User: The target is the iron-sulfur cluster assembly protein CyaY from Polyangiaceae.

Target sequence: MTISESEFERVADKELTRLRQALDDSSIEAEVELEMGILSIEFPDGAKYIVNSHRAAKQIWMAADRSAWHFDPDLSTGKWTATKSGDELWSALEGTISKKAGKPFKLAR

Starting nanobody sequence: QLQLVESGGGLVQAGGSMRLSCAASRNVEFFPMGWHRQAPGKQRELVAKIWWRFTEYADSVKGRFTISRDNTKNTVYLQMNSLKVEDTAVYYCAAEGGSLEGPYWGQGTQVTVSS

A model of the two together, with the target as the first chain:
Amino acid sequence: MTISESEFERVADKELTRLRQALDDSSIEAEVELEMGILSIEFPDGAKYIVNSHRAAKQIWMAADRSAWHFDPDLSTGKWTATKSGDELWSALEGTISKKAGKPFKLAR
Amino acid sequence: QLQLVESGGGLVQAGGSMRLSCAASRNVEFFPMGWHRQAPGKQRELVAKIWWRFTEYADSVKGRFTISRDNTKNTVYLQMNSLKVEDTAVYYCAAEGGSLEGPYWGQGTQVTVSS
Repeated sequence: MTISESEFERVADKELTRLRQALDDSSIEAEVELEMGILSIEFPDGAKYIVNSHRAAKQIWMAADRSAWHFDPDLSTGKWTATKSGDELWSALEGTISKKAGKPFKLAR
Repeated sequence: QLQLVESGGGLVQAGGSMRLSCAASRNVEFFPMGWHRQAPGKQRELVAKIWWRFTEYADSVKGRFTISRDNTKNTVYLQMNSLKVEDTAVYYCAAEGGSLEGPYWGQGTQVTVSS
């Protein structure tokens, strides 16, 4: 059964809100904003990472530095998995921030 | 709230070129942005999309049209070359986001290609 666009938007919005809260609770040195379904992370050097939903594709997309991911939802587990790499959304975001900070970074789940 | 205003349309001879502009009321660097067109009596169709560094084009315009973005001006462009009479349409700028509100549309700009 194919998820509807409206159900997709509901679960994606919930996930982006969870990510925003986890980032707010973290030690990240960046400005974090969730607006109009776009989660943005702006670092002091002006670099920006984005995470947003794309209703037509029914995916969450992430752009960080020079890389991009397209994540599919698994409603049974609540996880979001990249279509090509199999990377999980939260782990991928942790990894990109760790690389940028030059030190380990974790988000509370 | 996001507002989009198209400009640059008008009359052009077949084989000619024209550039459309879409001015956004805020930064749209990370919005999926697109150009659509609607010819008389036809359904609106996608012409070109841009998101971050990725672009996509309808088969009918590949090699002739180029979508681009200038983030310092909050503006998305559609460069149209080698125009054909069948390119005649109202062209609409659109922003597509993950928001529960949207997509956002401009009011359109007329492009008329004469033979």

All structures and binding effects here are computed, not measured.

The binder's W51 rests against the target's H54, W61 and A63, and its R53 hydrogen-bonds to the backbone of target R66. Any binding benefit from W51F+R53E in CDR2?

Expert: None; the pair is a predicted liability. No reliable pose emerges to show which mutation is responsible. The starting sequence remains the template for further mutations.

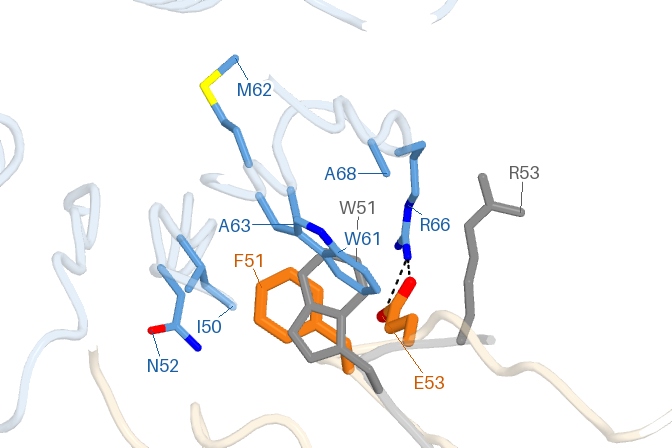
W51F+R53E near target W61, A63 and R66, with old side chains gray, new ones orange and target residues blue. The close-ups each come from a single predicted structure, whose polar contacts are dashed; only those that persist from model to model count as bonds in the text.

User: Binder W52 contacts target A63. Describe the change in predicted affinity when it mutates alongside W51, in W51F+W52G.

Expert: Predicted affinity rises, and this becomes the template. F51 settles against the target's strand residues I50, N52, W61, M62 and A63, while G52 only grazes the surface. Binder E96 gains a hydrogen bond to target H54, though binder R26 loses its salt bridge to target E35. Removing both bulky indoles may let the phenyl ring seat closely against the sheet.

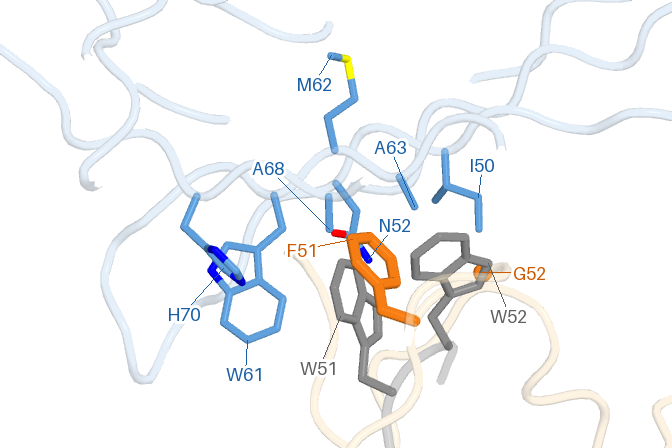
W51F+W52G near target I50, N52, W61 and A63.

User: Binder E29 forms a salt bridge with target K48, and binder F54 lies against target S67 and A68. For E29F+F54I, which way does binding move?

Expert: Sharply downward in the prediction, with no dependable pose. Losing the charge pair, the flat ring or both could explain it.

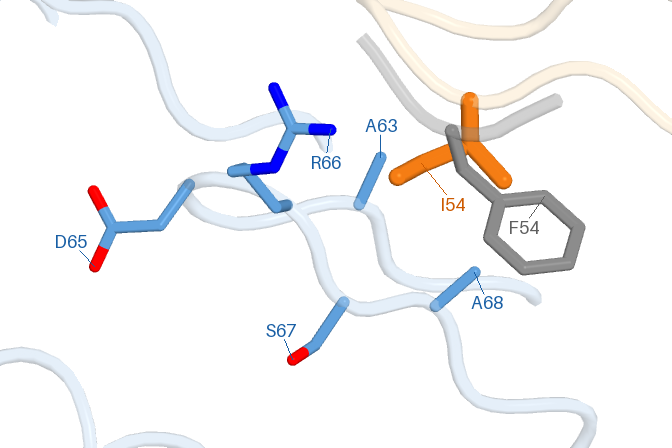
F54I beside target R66, S67 and A68.

User: Binder P32 touches target H54 and W61, beside the patch under binder F51. How does P32A+F51R affect recognition?

Expert: Predicted recognition suffers badly, and the binder's placement is uncertain. Burying a charged arginine on that largely nonpolar patch is probably costly, though P32A may contribute.

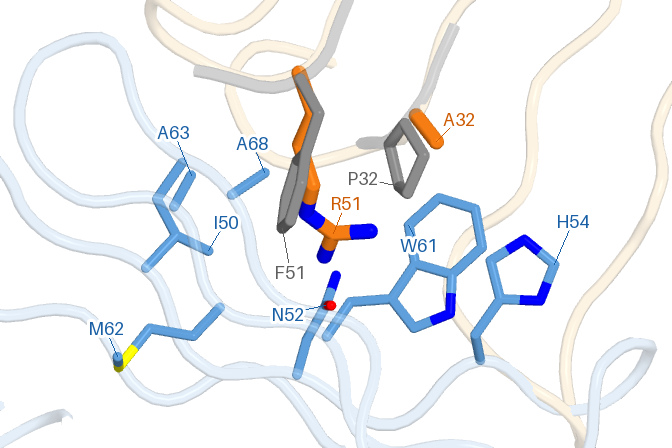
P32A+F51R laid onto the template's pose, near target I50, H54 and W61.

User: Binder G52 skims target I50 and A63, and binder E101 skims target R55. Any benefit from G52R+E101D?

Expert: None; a large loss is predicted, without a trustworthy pose. Arginine may not fit where glycine now approaches the sheet, but its effect is not separated from that of E101D.

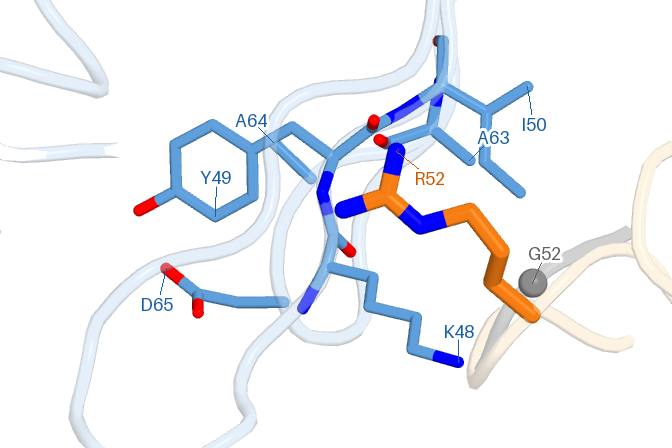
G52R laid onto the template's pose, near target I50 and A63.

User: In CDR3, L100 contacts target M36, and the backbones of L100 and G102 hydrogen-bond to target R55. Describe the affinity change from L100G+G102D.

Expert: Predicted affinity falls steeply. No clear pose results, but adding one glycine and removing another could reshape the loop that holds target R55.

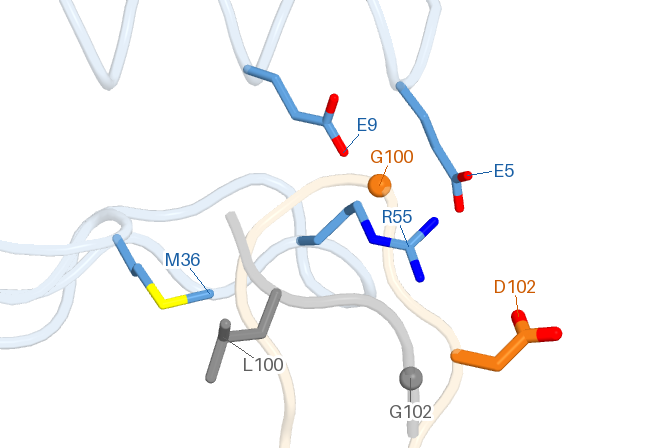
L100G+G102D laid onto the template's pose, near target M36 and R55.

User: Binder E96 hydrogen-bonds to target H54, and binder G102 to target R55. For E96K+G102S, indicate the direction of any change in binding.

Expert: Downward: modelled binding deteriorates greatly, leaving the pose unresolved. Reversing the charge probably disrupts the histidine contact, and serine may strain a backbone suited to glycine.

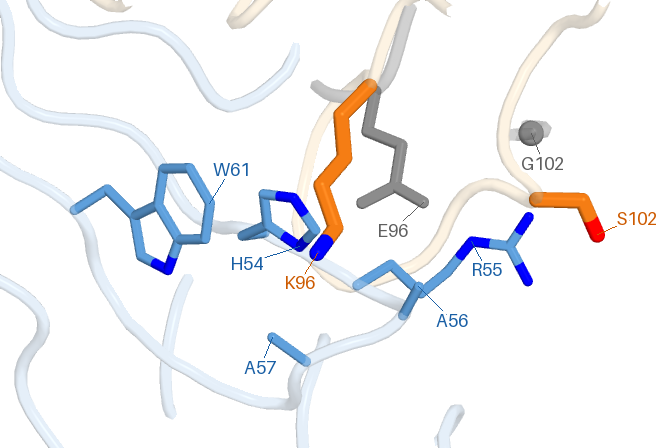
E96K+G102S laid onto the template's pose, near target H54 and R55.

User: In CDR1, F31 leans on target I38. Could you help me understand the effect of F31Y on recognition?

Expert: Predicted recognition looks essentially the same, so the template keeps F31. Tyrosine preserves the I38 contact, and its hydroxyl appears to add little in this setting.

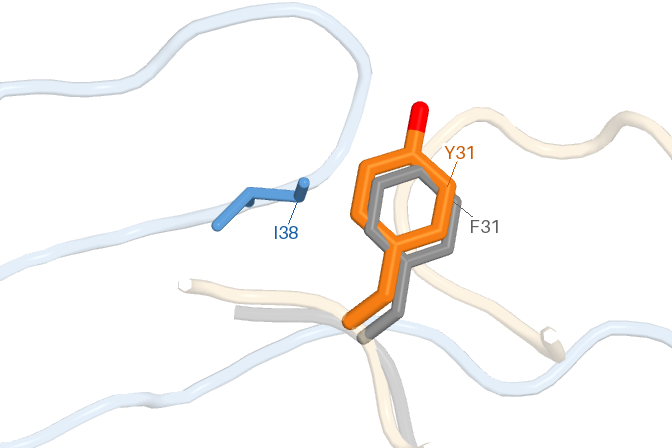
F31Y beside target I38.

User: Binder P32 sits against target H54 and W61. Any binding benefit from P32I?

Expert: Yes, a predicted benefit, and this design becomes the template. I32 meets the same residues, and binder R26 regains contact with target M36. The branched hydrophobic side chain may fill the space better, or removing proline may relax CDR1.

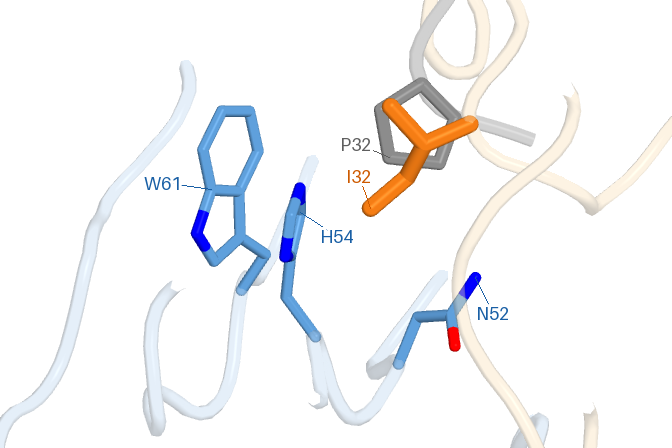
P32I near target N52, H54 and W61.

User: Binder F31 touches target I38, binder R53 lies close to the like-charged target R66, and binder S99 hydrogen-bonds to the target backbone at M36 and G37. Describe the affinity change from F31Y+R53E+S99Y.

Expert: Predicted affinity rises greatly, and all three mutations enter the template. Y99 covers target E9, M36 and G37 and hydrogen-bonds to D13 on a target helix. E53 contacts target R66, presumably relieving repulsion, while Y31 stays on target I38. No mutation earns sole credit, and R53E also appears in an earlier losing pair, so its value may depend on its neighbours.

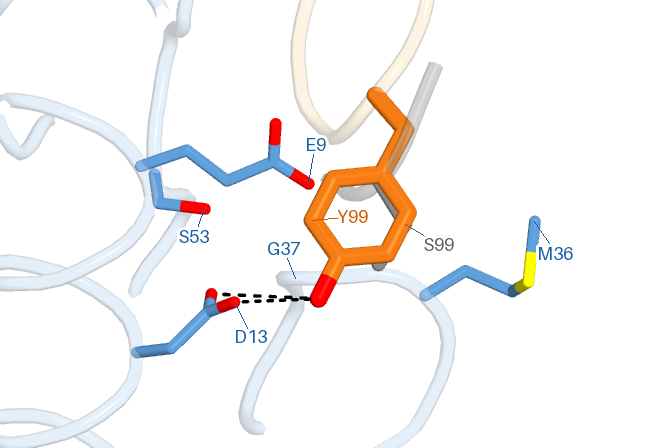
S99Y near target E9, D13, M36 and G37.

User: Binder Y31 meets target I38, binder F54 spans target R66 to A68, and binder G102 brushes target A56. Which way does binding go with Y31G+F54L+G102W?

Expert: Far downward, by prediction, with no credible pose. Stripping two aromatic rings and forcing bulk into a glycine position are all plausible causes.

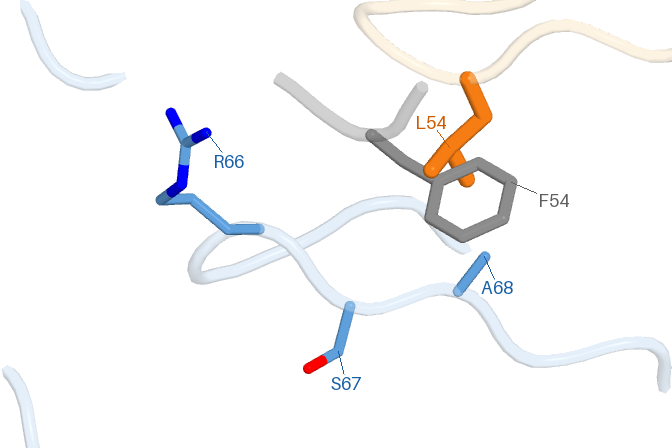
F54L beside target R66, S67 and A68.

User: Binder K49 has only glancing contact with target W61, as does binder E101 with target E5 and R55. What does K49S+E101P do to recognition?

Expert: Predicted recognition improves, giving a new template. S49 makes no lasting contact and P101 just grazes target A56, so their own contacts explain little. Proline may steady CDR3, where Y99 gains a backbone hydrogen bond with target M36 and trades its hydrogen bond to target R55 for packing.

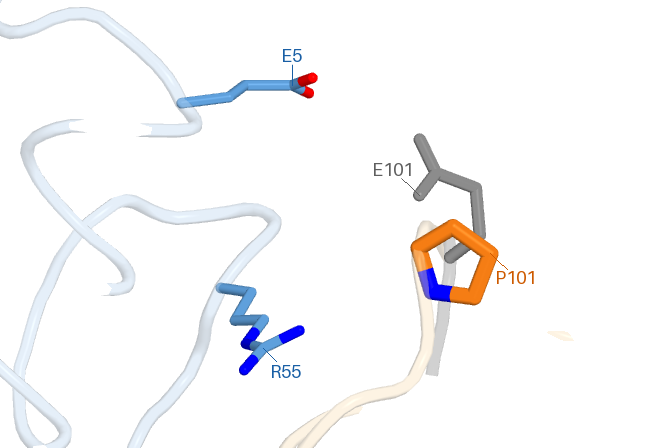
E101P near target E5 and R55.

User: Binder Y31 and I32 rest on target I38 and W61, respectively. Any benefit from Y31V+I32W?

Expert: None; it is a major predicted liability. W32 still reaches target W61, but V31 hardly reaches target I38, and binder E29 and F30 lose packing against target K48 and S40. A smaller residue beside a much larger one may displace CDR1.

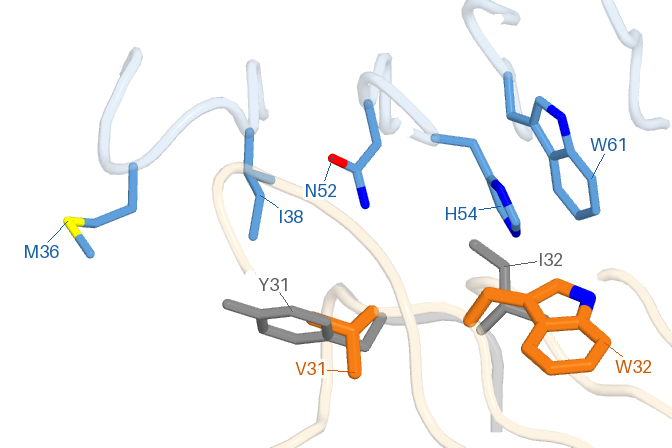
Y31V+I32W near target I38, N52 and W61.

User: Binder F51 covers target I50, N52 and W61 to A63, while binder L100 now only brushes target R55 and A56. Describe the affinity change from F51V+L100I.

Expert: Predicted affinity drops sharply. V51 retains only target A63, while the I100 backbone hydrogen-bonds to target R55. Valine is probably too short to cover the sheet, although this design does not isolate it.

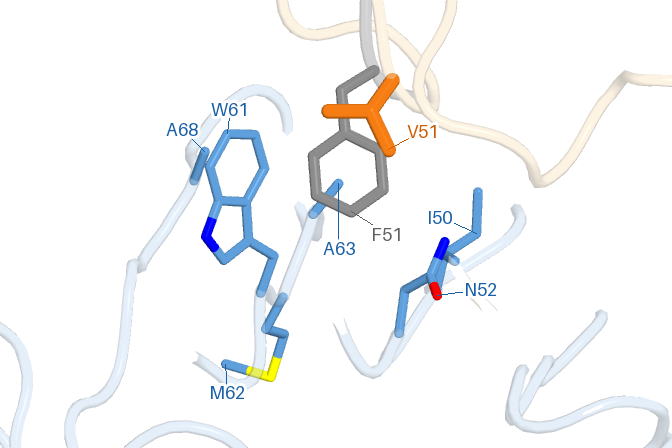
F51V near target I50, W61 and A63.

User: Binder Y31 lies against target I38. For the reversion Y31F, indicate the direction of any change.

Expert: Downward: computed binding deteriorates severely. F31 keeps the I38 contact, but binder Y99 loses its hydrogen bond to target D13. Since F31Y is neutral in an earlier template, the hydroxyl may matter indirectly once Y99 is present. The contacts at position 31 do not show how.

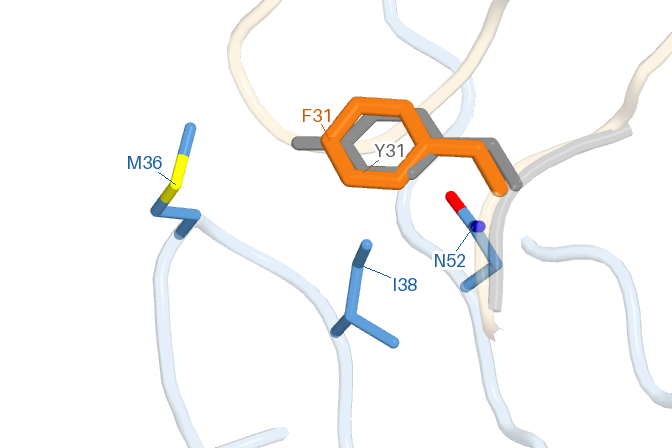
Y31F near target M36, I38 and N52.

User: Binder F30 nestles among target I38, S40, K48 and I50, with a backbone hydrogen bond to target N52, and binder F54 lines target R66 to A68. How does F30Y+F54L affect recognition?

Expert: Predicted recognition suffers greatly. Both new residues keep the same partners, and only binder E53's contact with target R66 disappears, so the contacts hardly explain so large a loss. A buried hydroxyl at 30 or a missing ring at 54 might be responsible.

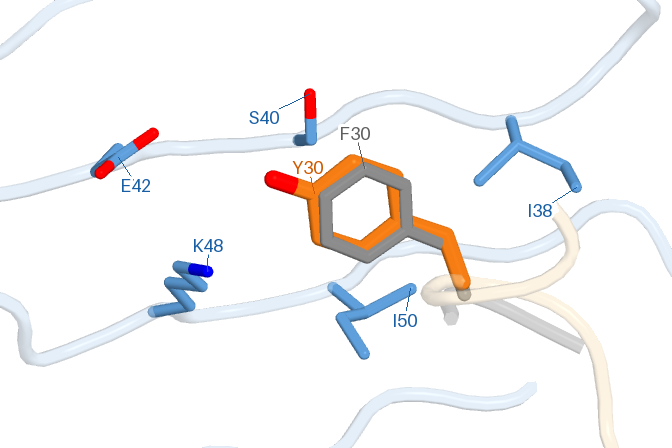
F30Y near target I38, S40, K48 and I50.

User: Which design is best overall, and what does this target want from a binder?

Expert: The best carries F31Y+P32I+K49S+W51F+W52G+R53E+S99Y+E101P. It is predicted to bind far better than the start, with a confidently modelled interface.

Final sequence: QLQLVESGGGLVQAGGSMRLSCAASRNVEFYIMGWHRQAPGKQRELVASIFGEFTEYADSVKGRFTISRDNTKNTVYLQMNSLKVEDTAVYYCAAEGGYLPGPYWGQGTQVTVSS

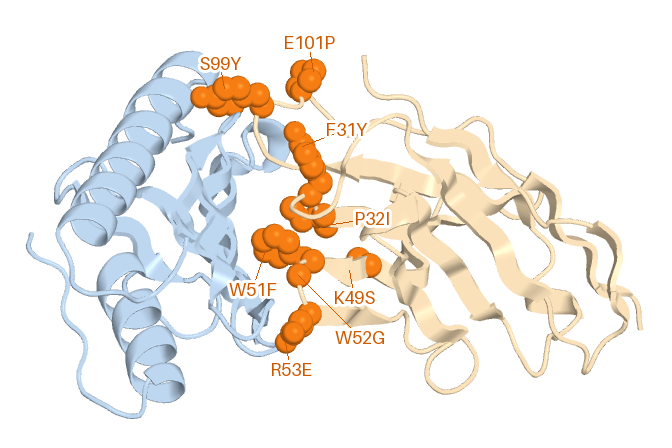
The final complex, with the target pale blue, the binder pale orange and mutated side chains as orange spheres.

The predictions favor a well-fitted, largely aromatic surface over the target's sheet: binder F30 and F51 around target I50, binder Y31 on target I38, binder I32 on target W61, and binder F54 along target R66 to A68. Around these, the binder's acidic E29, E53 and E96 face target K48, R66 and H54, respectively. In CDR3, G98 makes backbone hydrogen bonds to target N52, S53 and R55, while Y99 links target D13 and the M36 loop, perhaps steadied by binder P101.

They disfavor removing the Y31 hydroxyl from this design. With less certainty, because the mutations come in combinations, they also argue against a small or charged residue at binder position 51, bulk at 52, an aliphatic residue at 54, charge reversal at 96 and replacing G102.